# Refining a minibinder against a Pseudonocardia ANTAR domain protein

The target is an ANTAR domain-containing protein from Pseudonocardia.

Target sequence: MDDHDDRLRLGLREILDNAVRDVPGADGAVVTVLRDDAVTTGRPRLERLVGGWACDEGPCVDAMLARRTTTILLDDVETEAAERWPDYAGTAGRSGVRSVLSFVMAPPGAAPAAVSFHAGRSGVLGDPSRTVGMVFVLQAAVALYGGQQVGRLIEILGTRDVIGQATGILMERFGLDDEQAYAMLVSSAQDTDTSLLDIATWLTGQGKPPLS

Starting binder: MTEAIKRLLERKAKKLEKEIKETEKELKEAKDAGDDELVPALSKFNAFLIWLYDVVKDNLKELD

Predicted structure:
Amino acid sequence: MDDHDDRLRLGLREILDNAVRDVPGADGAVVTVLRDDAVTTGRPRLERLVGGWACDEGPCVDAMLARRTTTILLDDVETEAAERWPDYAGTAGRSGVRSVLSFVMAPPGAAPAAVSFHAGRSGVLGDPSRTVGMVFVLQAAVALYGGQQVGRLIEILGTRDVIGQATGILMERFGLDDEQAYAMLVSSAQDTDTSLLDIATWLTGQGKPPLS
Amino acid sequence: MTEAIKRLLERKAKKLEKEIKETEKELKEAKDAGDDELVPALSKFNAFLIWLYDVVKDNLKELD
């Protein structure tokens, strides 16, 4: 298994553990990605990166296939999903999932993904859940996509051996404080994919200084 | 309190808007310099910032 993929999963697991503790009504969470698997069926397959419950059909998968960035709320999966997505509703029932709040992400040029919160009770995920969940979803989005979207820029800056200038540029031009700019530079020196947890830290304003 | 978090998200959206504007300035400067390596990287970063901004704004609209 790739070391970058292992670090991504660990970072996402930490985000989701915090999110389940803090997001009102949530009993669990999952991060899924829609992968192209032409070898098996010639169609995309859903990969579960972190978390306990996912299904190959449902409104989340439909939104991913349409490449639609959206948020989906199912107050009651059995009532709202059984006719159109019977396998989804059946799998949810067997897993004890009664309600779902899903943040579907389809940034340009990247594989769609979702951060989904679920609960064993209907009607317990709502506006407070969306509000708190957004903080964690932003962190997850940068962890999932930042390497692809920002990593080349960080690599170019590091390769040009302009560390002092890059610190100044990042602080001024991307709105980073000195801790965030340093975290971004340290991450670029380690690897593109893992460096983007520090960009997530910048985007949320919750970053820590790197430890020595 | 969810209201405090909503205000935090509103501030982050405003910060993203400013960062998009600055990144577009840097992109123009890189294009004027003929920096063929930096231009695509800045363009991709700017598209990601715009996407993040849209995610935040769309979800804030749903909270009214």

The structures and the direction of every binding change come from computation, and none has been checked by experiment.

## Step 1: Positions 12, 49 and 52

In the binder, Lys12→Leu + Leu49→Val + Leu52→Phe is predicted to weaken binding. On the first helix, Leu12 finds the target's Ile156 and Leu157. On the second, Val49 grazes target Leu153, and Phe52 turns marginal contacts into packing against Leu138, Val142 and Leu157. But the binder shifts, and its Asp35 and Glu37 lose salt bridges to target Arg160 and Arg152, respectively, which may outweigh the new packing.

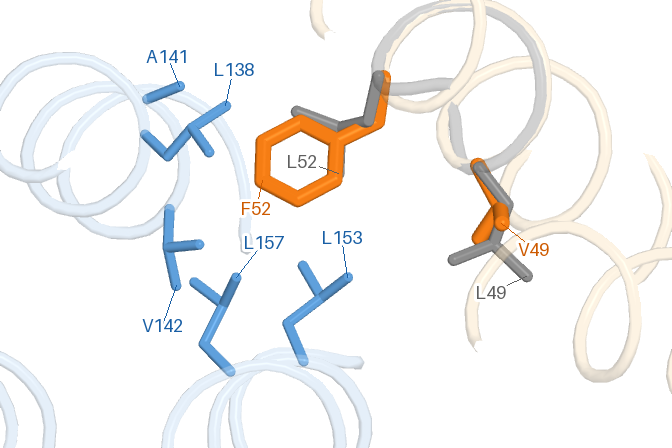
Leu52→Phe and Leu49→Val near target Leu138, Val142 and Leu153, with the old binder overlaid on the new pose (old side chains gray, new orange, target blue). Each close-up shows one of several predicted models, with close polar atoms joined by dashes; some don't hold up in repeat predictions, and the text doesn't count them.

## Step 2: Positions 2, 45 and 48

Thr2→Ile + Phe45→Val + Phe48→Tyr is predicted to be strongly deleterious, and yields no reliable pose. In the starting design, Thr2 rests on target Pro128 and Thr131, Phe45 on Val150 and Leu153, and Phe48 on Tyr145 and Gln149. Valine may be too short for its site, but three contact residues change at once.

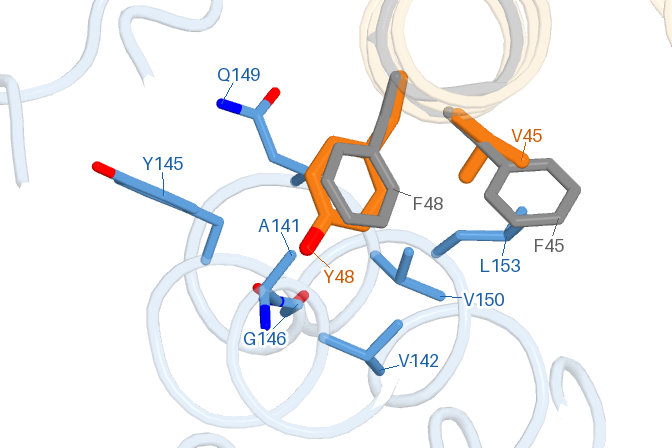
Phe48→Tyr and Phe45→Val, superimposed on the earlier pose beside target Tyr145, Gln149, Val150 and Leu153.

## Step 3: Positions 15, 26 and 48

Lys15→Glu + Glu26→Arg + Phe48→Leu is predicted to be very harmful. Positions 15 and 26 have no lasting target contact before or after, so suspicion falls on the lost ring. Leu48 keeps target Tyr145 but lets go of Gln149, and the shifted binder loses Asn59's hydrogen bond to target Thr71.

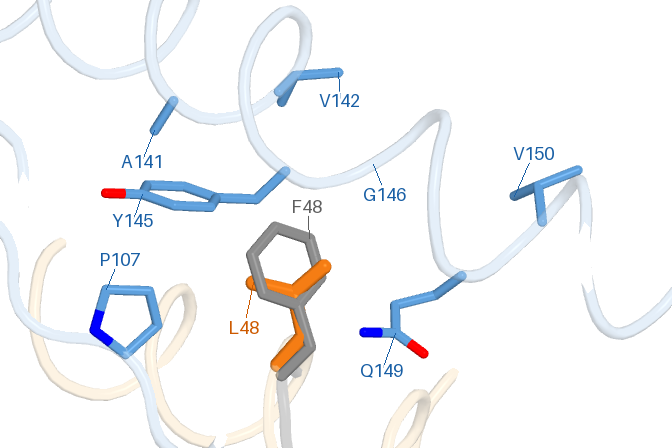
Phe48→Leu beside target Tyr145, Gly146 and Gln149.

## Step 4: Positions 6, 16 and 51

With Lys6→Thr + Leu16→Met + Trp51→Leu, binding is predicted to weaken sharply, and no dependable pose emerges. Lys6 and Leu16 had little or no target contact. Trp51, however, hydrogen-bonds to target Thr69 and packs against it, Met105, Pro107, Pro108 and Ala141. Leucine offers neither a broad ring nor a side-chain donor, making it the likeliest cause.

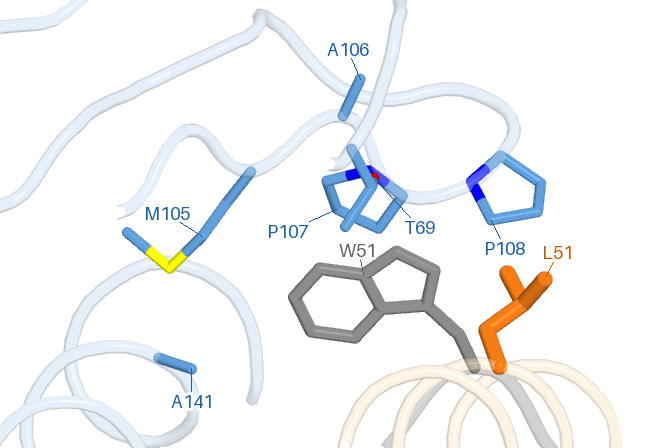
Trp51→Leu, placed on the earlier pose among target Thr69, Met105, Pro107 and Pro108.

## Step 5: Positions 40, 42 and 59

Pro40→Asp + Leu42→Trp + Asn59→His is predicted to be beneficial. Where proline made no steady contact, Asp40 forms a salt bridge with target Arg152, which binder Glu37 releases as the pose shifts. Trp42 keeps leucine's contact with target Leu153. His59 gives up hydrogen bonds to target Thr71 and Arg130, packing instead on Arg130 as well as Met134. No single mutation can claim the gain, and all three carry forward in what is now the current lead.

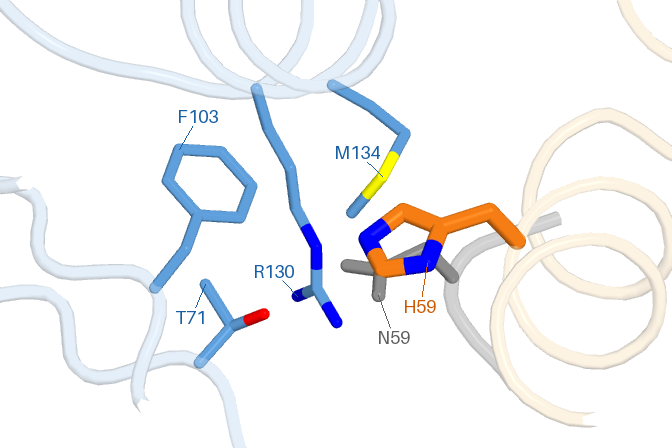
Asn59→His near target Thr71, Arg130 and Met134.

## Step 6: Positions 8, 40 and 48

The prediction for Leu8→Trp + Asp40→Lys + Phe48→Met is weaker binding, in a different pose. Trp8 extends from target Val135 to Leu138, but Met48 holds only Tyr145, losing Gly146. Lys40 forfeits the salt bridge to target Arg152, and a positive charge probably suits that neighborhood poorly.

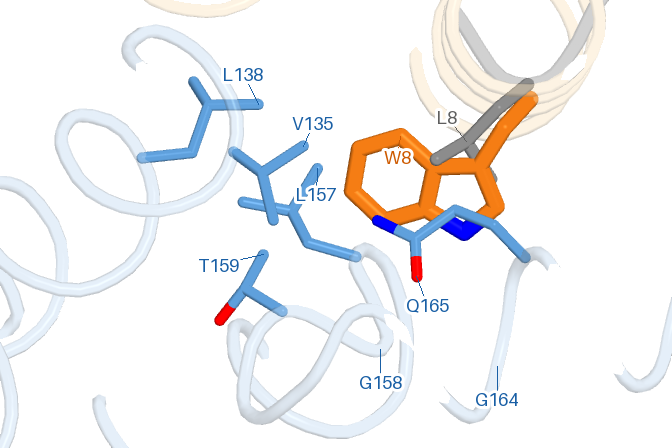
Leu8→Trp near target Val135 and Leu138, with the old binder overlaid on the new pose.

## Step 7: Positions 12, 44 and 45

Lys12→Phe + Lys44→Gly + Phe45→Leu is predicted to strengthen binding. Phe12 packs on target Leu138, where lysine had no steady partner. Gly44 removes a positive charge close to target Arg152, plausibly easing repulsion. Leu45 preserves the packing on target Gln149 and Leu153, and its backbone now hydrogen-bonds to Gln149. Any of these could contribute, and all three join the current lead.

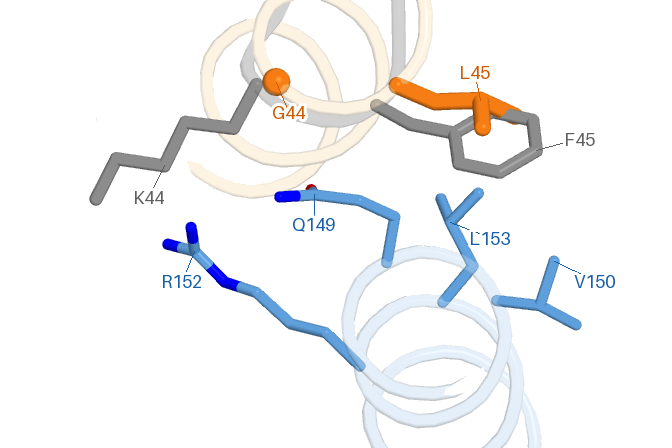
Phe45→Leu and Lys44→Gly facing target Gln149, Arg152 and Leu153.

## Step 8: Positions 5, 12 and 38

Ile5→Thr + Phe12→His + Leu38→Phe is predicted to be highly deleterious. Thr5 keeps target Thr131 but loses Val132 and Val135, while His12 only brushes Leu138. Phe38 adds target Leu153 and Arg160 to its existing partners, Ile156 and Leu157. That wider reach does not rescue the design, perhaps because the first helix now presents polar groups to a hydrophobic surface.

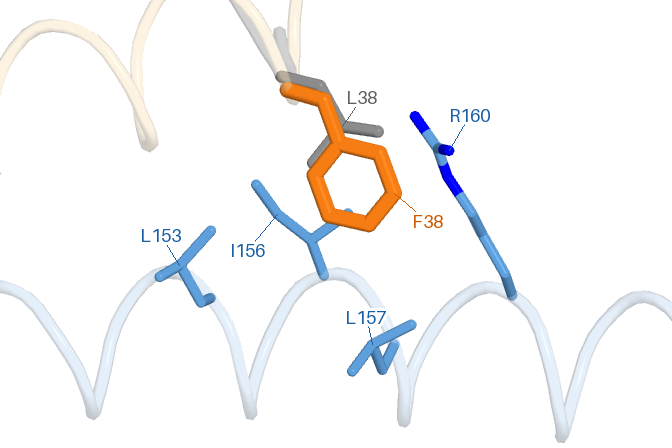
Leu38→Phe against target Leu153, Ile156, Leu157 and Arg160.

## Step 9: Positions 40, 45 and 51

For Asp40→Glu + Leu45→Val + Trp51→Tyr, the predicted effect is harmful. Glu40 loses what had become a faint contact with target Arg152. Tyr51 retains the hydrogen bond to target Thr69 and adds one to the Ala106 backbone, but leaves Met105. In the shifted pose, Val45 loses target Gln149 and Leu153 and merely grazes Val150, again suggesting that valine is too short.

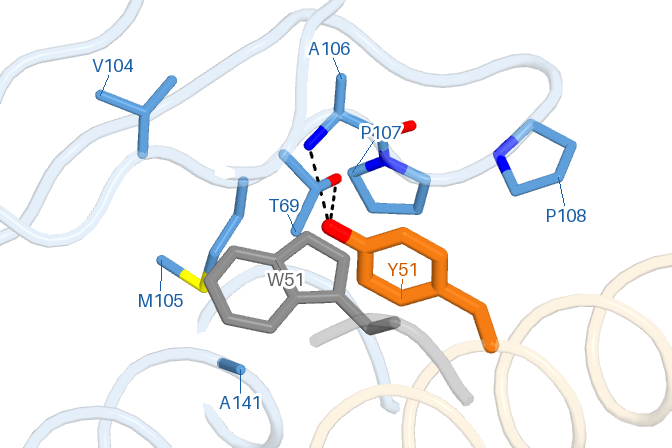
Trp51→Tyr among target Thr69, Met105, Ala106 and Pro107.

## Step 10: Positions 5, 9 and 40

Ile5→Val + Leu9→Met + Asp40→Pro is predicted to be neutral, so the current lead stays. Val5 drops target Val132 but keeps Thr131 and Val135. Met9 packs on target Val135 and Leu138, where leucine only skimmed the latter. Pro40 has no lasting contact, so either Asp40 contributes little here or gains elsewhere offset its loss.

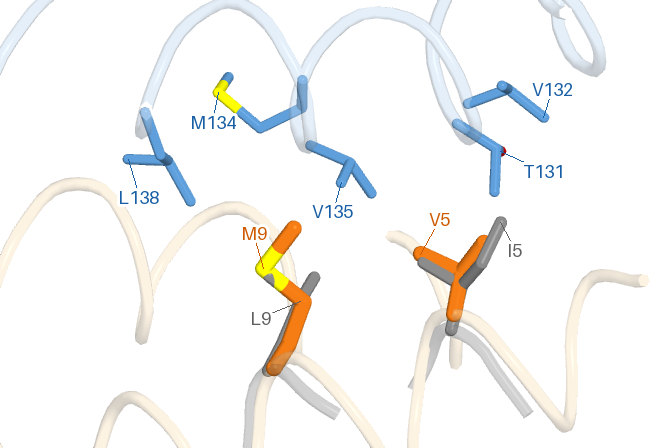
Ile5→Val and Leu9→Met along target Thr131, Val132, Val135 and Leu138.

## Step 11: Positions 35, 40 and 48

Binding is predicted to weaken with Asp35→Glu + Asp40→Ser + Phe48→Tyr. Ser40 hydrogen-bonds to target Arg152, and Tyr48 adds Gln149 to its contacts with Tyr145 and Gly146. In the binder's loop, however, Glu35 loses the salt bridge to target Arg160 despite keeping the charge. Side-chain length may matter there, though the tyrosine hydroxyl could also carry a cost.

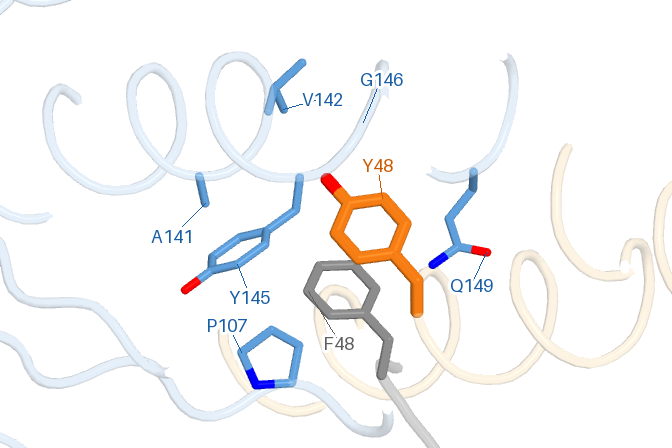
Phe48→Tyr beside target Tyr145, Gly146 and Gln149.

## Step 12: Positions 38, 62 and 63

Leu38→Asn + Glu62→Asp + Leu63→Phe is predicted to be deleterious. Polar Asn38 abandons target Ile156 and Leu157, and the shorter Asp62 loses a salt bridge to Arg130. Phe63 stays on target Thr131. The binder shifts, with its Ala41 and Trp42 leaving target Leu153, so the second helix appears to loosen at both ends.

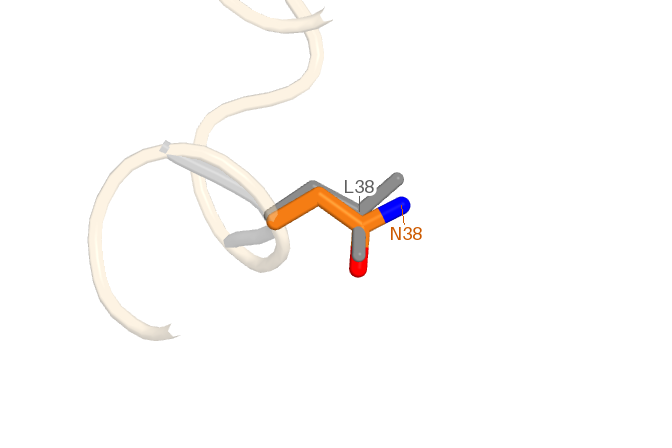
Leu38→Asn, with the old binder overlaid on the new pose and no target residue close enough to draw.

## Step 13: Positions 8, 10 and 19

Leu8→Trp + Glu10→Arg + Glu19→Gln is predicted to be helpful, and all three mutations enter the current lead. Trp8 sits on target Val135 as leucine did, and positions 10 and 19 have no steady target contact either way. Binder Ile5 even loses Val135, so the contacts do not explain the gain. Trp8 also appeared in the weaker design of step 6, with different companions.

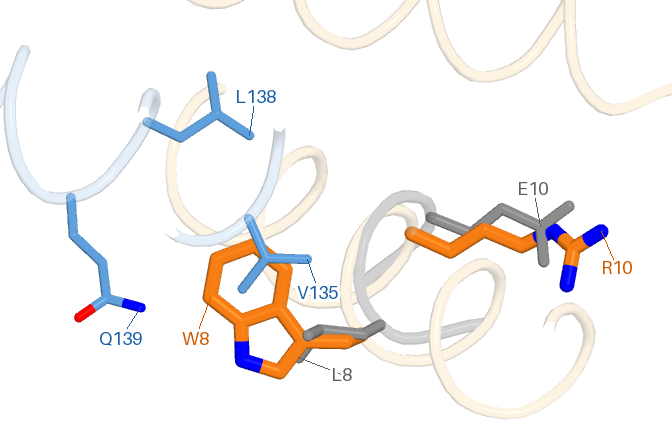
Leu8→Trp and Glu10→Arg, shown with target Val135, Leu138 and Gln139.

## Step 14: Positions 8, 62 and 63

Trp8→Leu + Glu62→His + Leu63→Asp is predicted to weaken binding. Leu8 still packs on target Val135, while His62 loses a marginal contact with Arg130. Asp63 scarcely reaches target Thr131, where leucine packed. Trading that hydrophobic contact for a charge may be costly, so this is no clean test of Trp8.

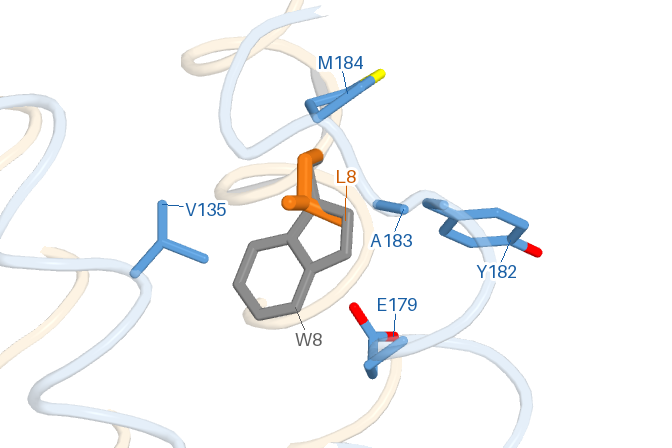
Trp8→Leu near target Val135, with the old binder overlaid on the new pose.

## Step 15: Positions 5, 25 and 26

Ile5→Val + Lys25→Arg + Glu26→Gln is predicted to be harmless but no improvement, and is not kept. Val5 holds target Thr131 and exchanges Val132 for Val135 and Leu211. Position 25 still has no steady partner, while Gln26 gains a hydrogen bond to target Ser195. As in step 10, valine seems tolerated at position 5.

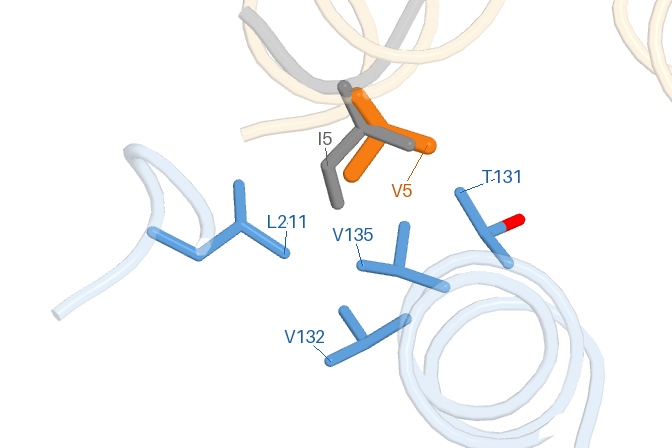
Ile5→Val near target Thr131, Val132, Val135 and Leu211, with the old binder overlaid on the new pose.

## What the target wants

The best design is the one from step 13, which also carries the mutations of steps 5 and 7. It is predicted to bind far better than the start, with a confidently modelled interface.

Final binder: MTEAIKRWLRRFAKKLEKQIKETEKELKEAKDAGDDELVDAWSGLNAFLIWLYDVVKDHLKELD

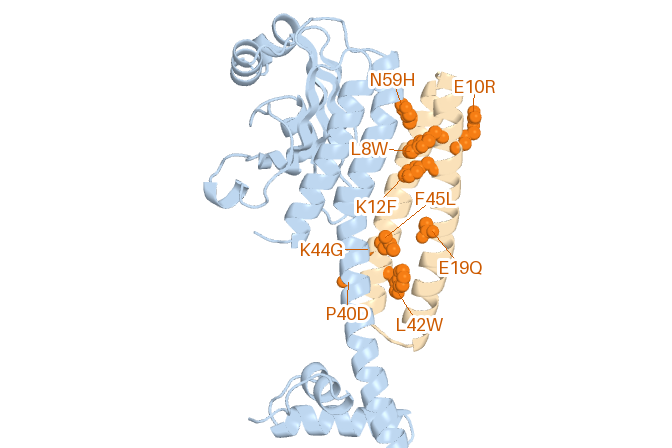
The final complex, with the target pale blue, the binder pale orange and side chains that differ from the start as orange spheres.

Because mutations always came in groups, preferences at single positions are inferences. The predictions favor a hydrophobic face running along the target's helical surface from Thr131 to Leu157. On the binder's first helix, that means isoleucine or valine at 5, Phe12 against target Leu138 and, less certainly, Trp8 against Val135.

On the second helix, they favor Trp51 at target Thr69 and the Pro107 loop, Phe48 on Tyr145, Leu45 on Gln149 and Leu153, and Leu38 on Ile156 and Leu157. Every design replacing Trp51, Phe48 or Leu38 fares worse. Binder Ala41, Trp42, Val55, Val56, His59 and Leu63 complete the packing.

Near the target's arginines, the predictions favor acids: binder Asp35 and Glu37 for Arg160, and, more dispensably, Asp40 for Arg152. They argue against lysine at binder positions 40 and 44, valine at 45, and polar replacements at 5, 12, 38 and 63. New contacts alone are a poor guide, since several designs gain them and are still predicted to bind more weakly.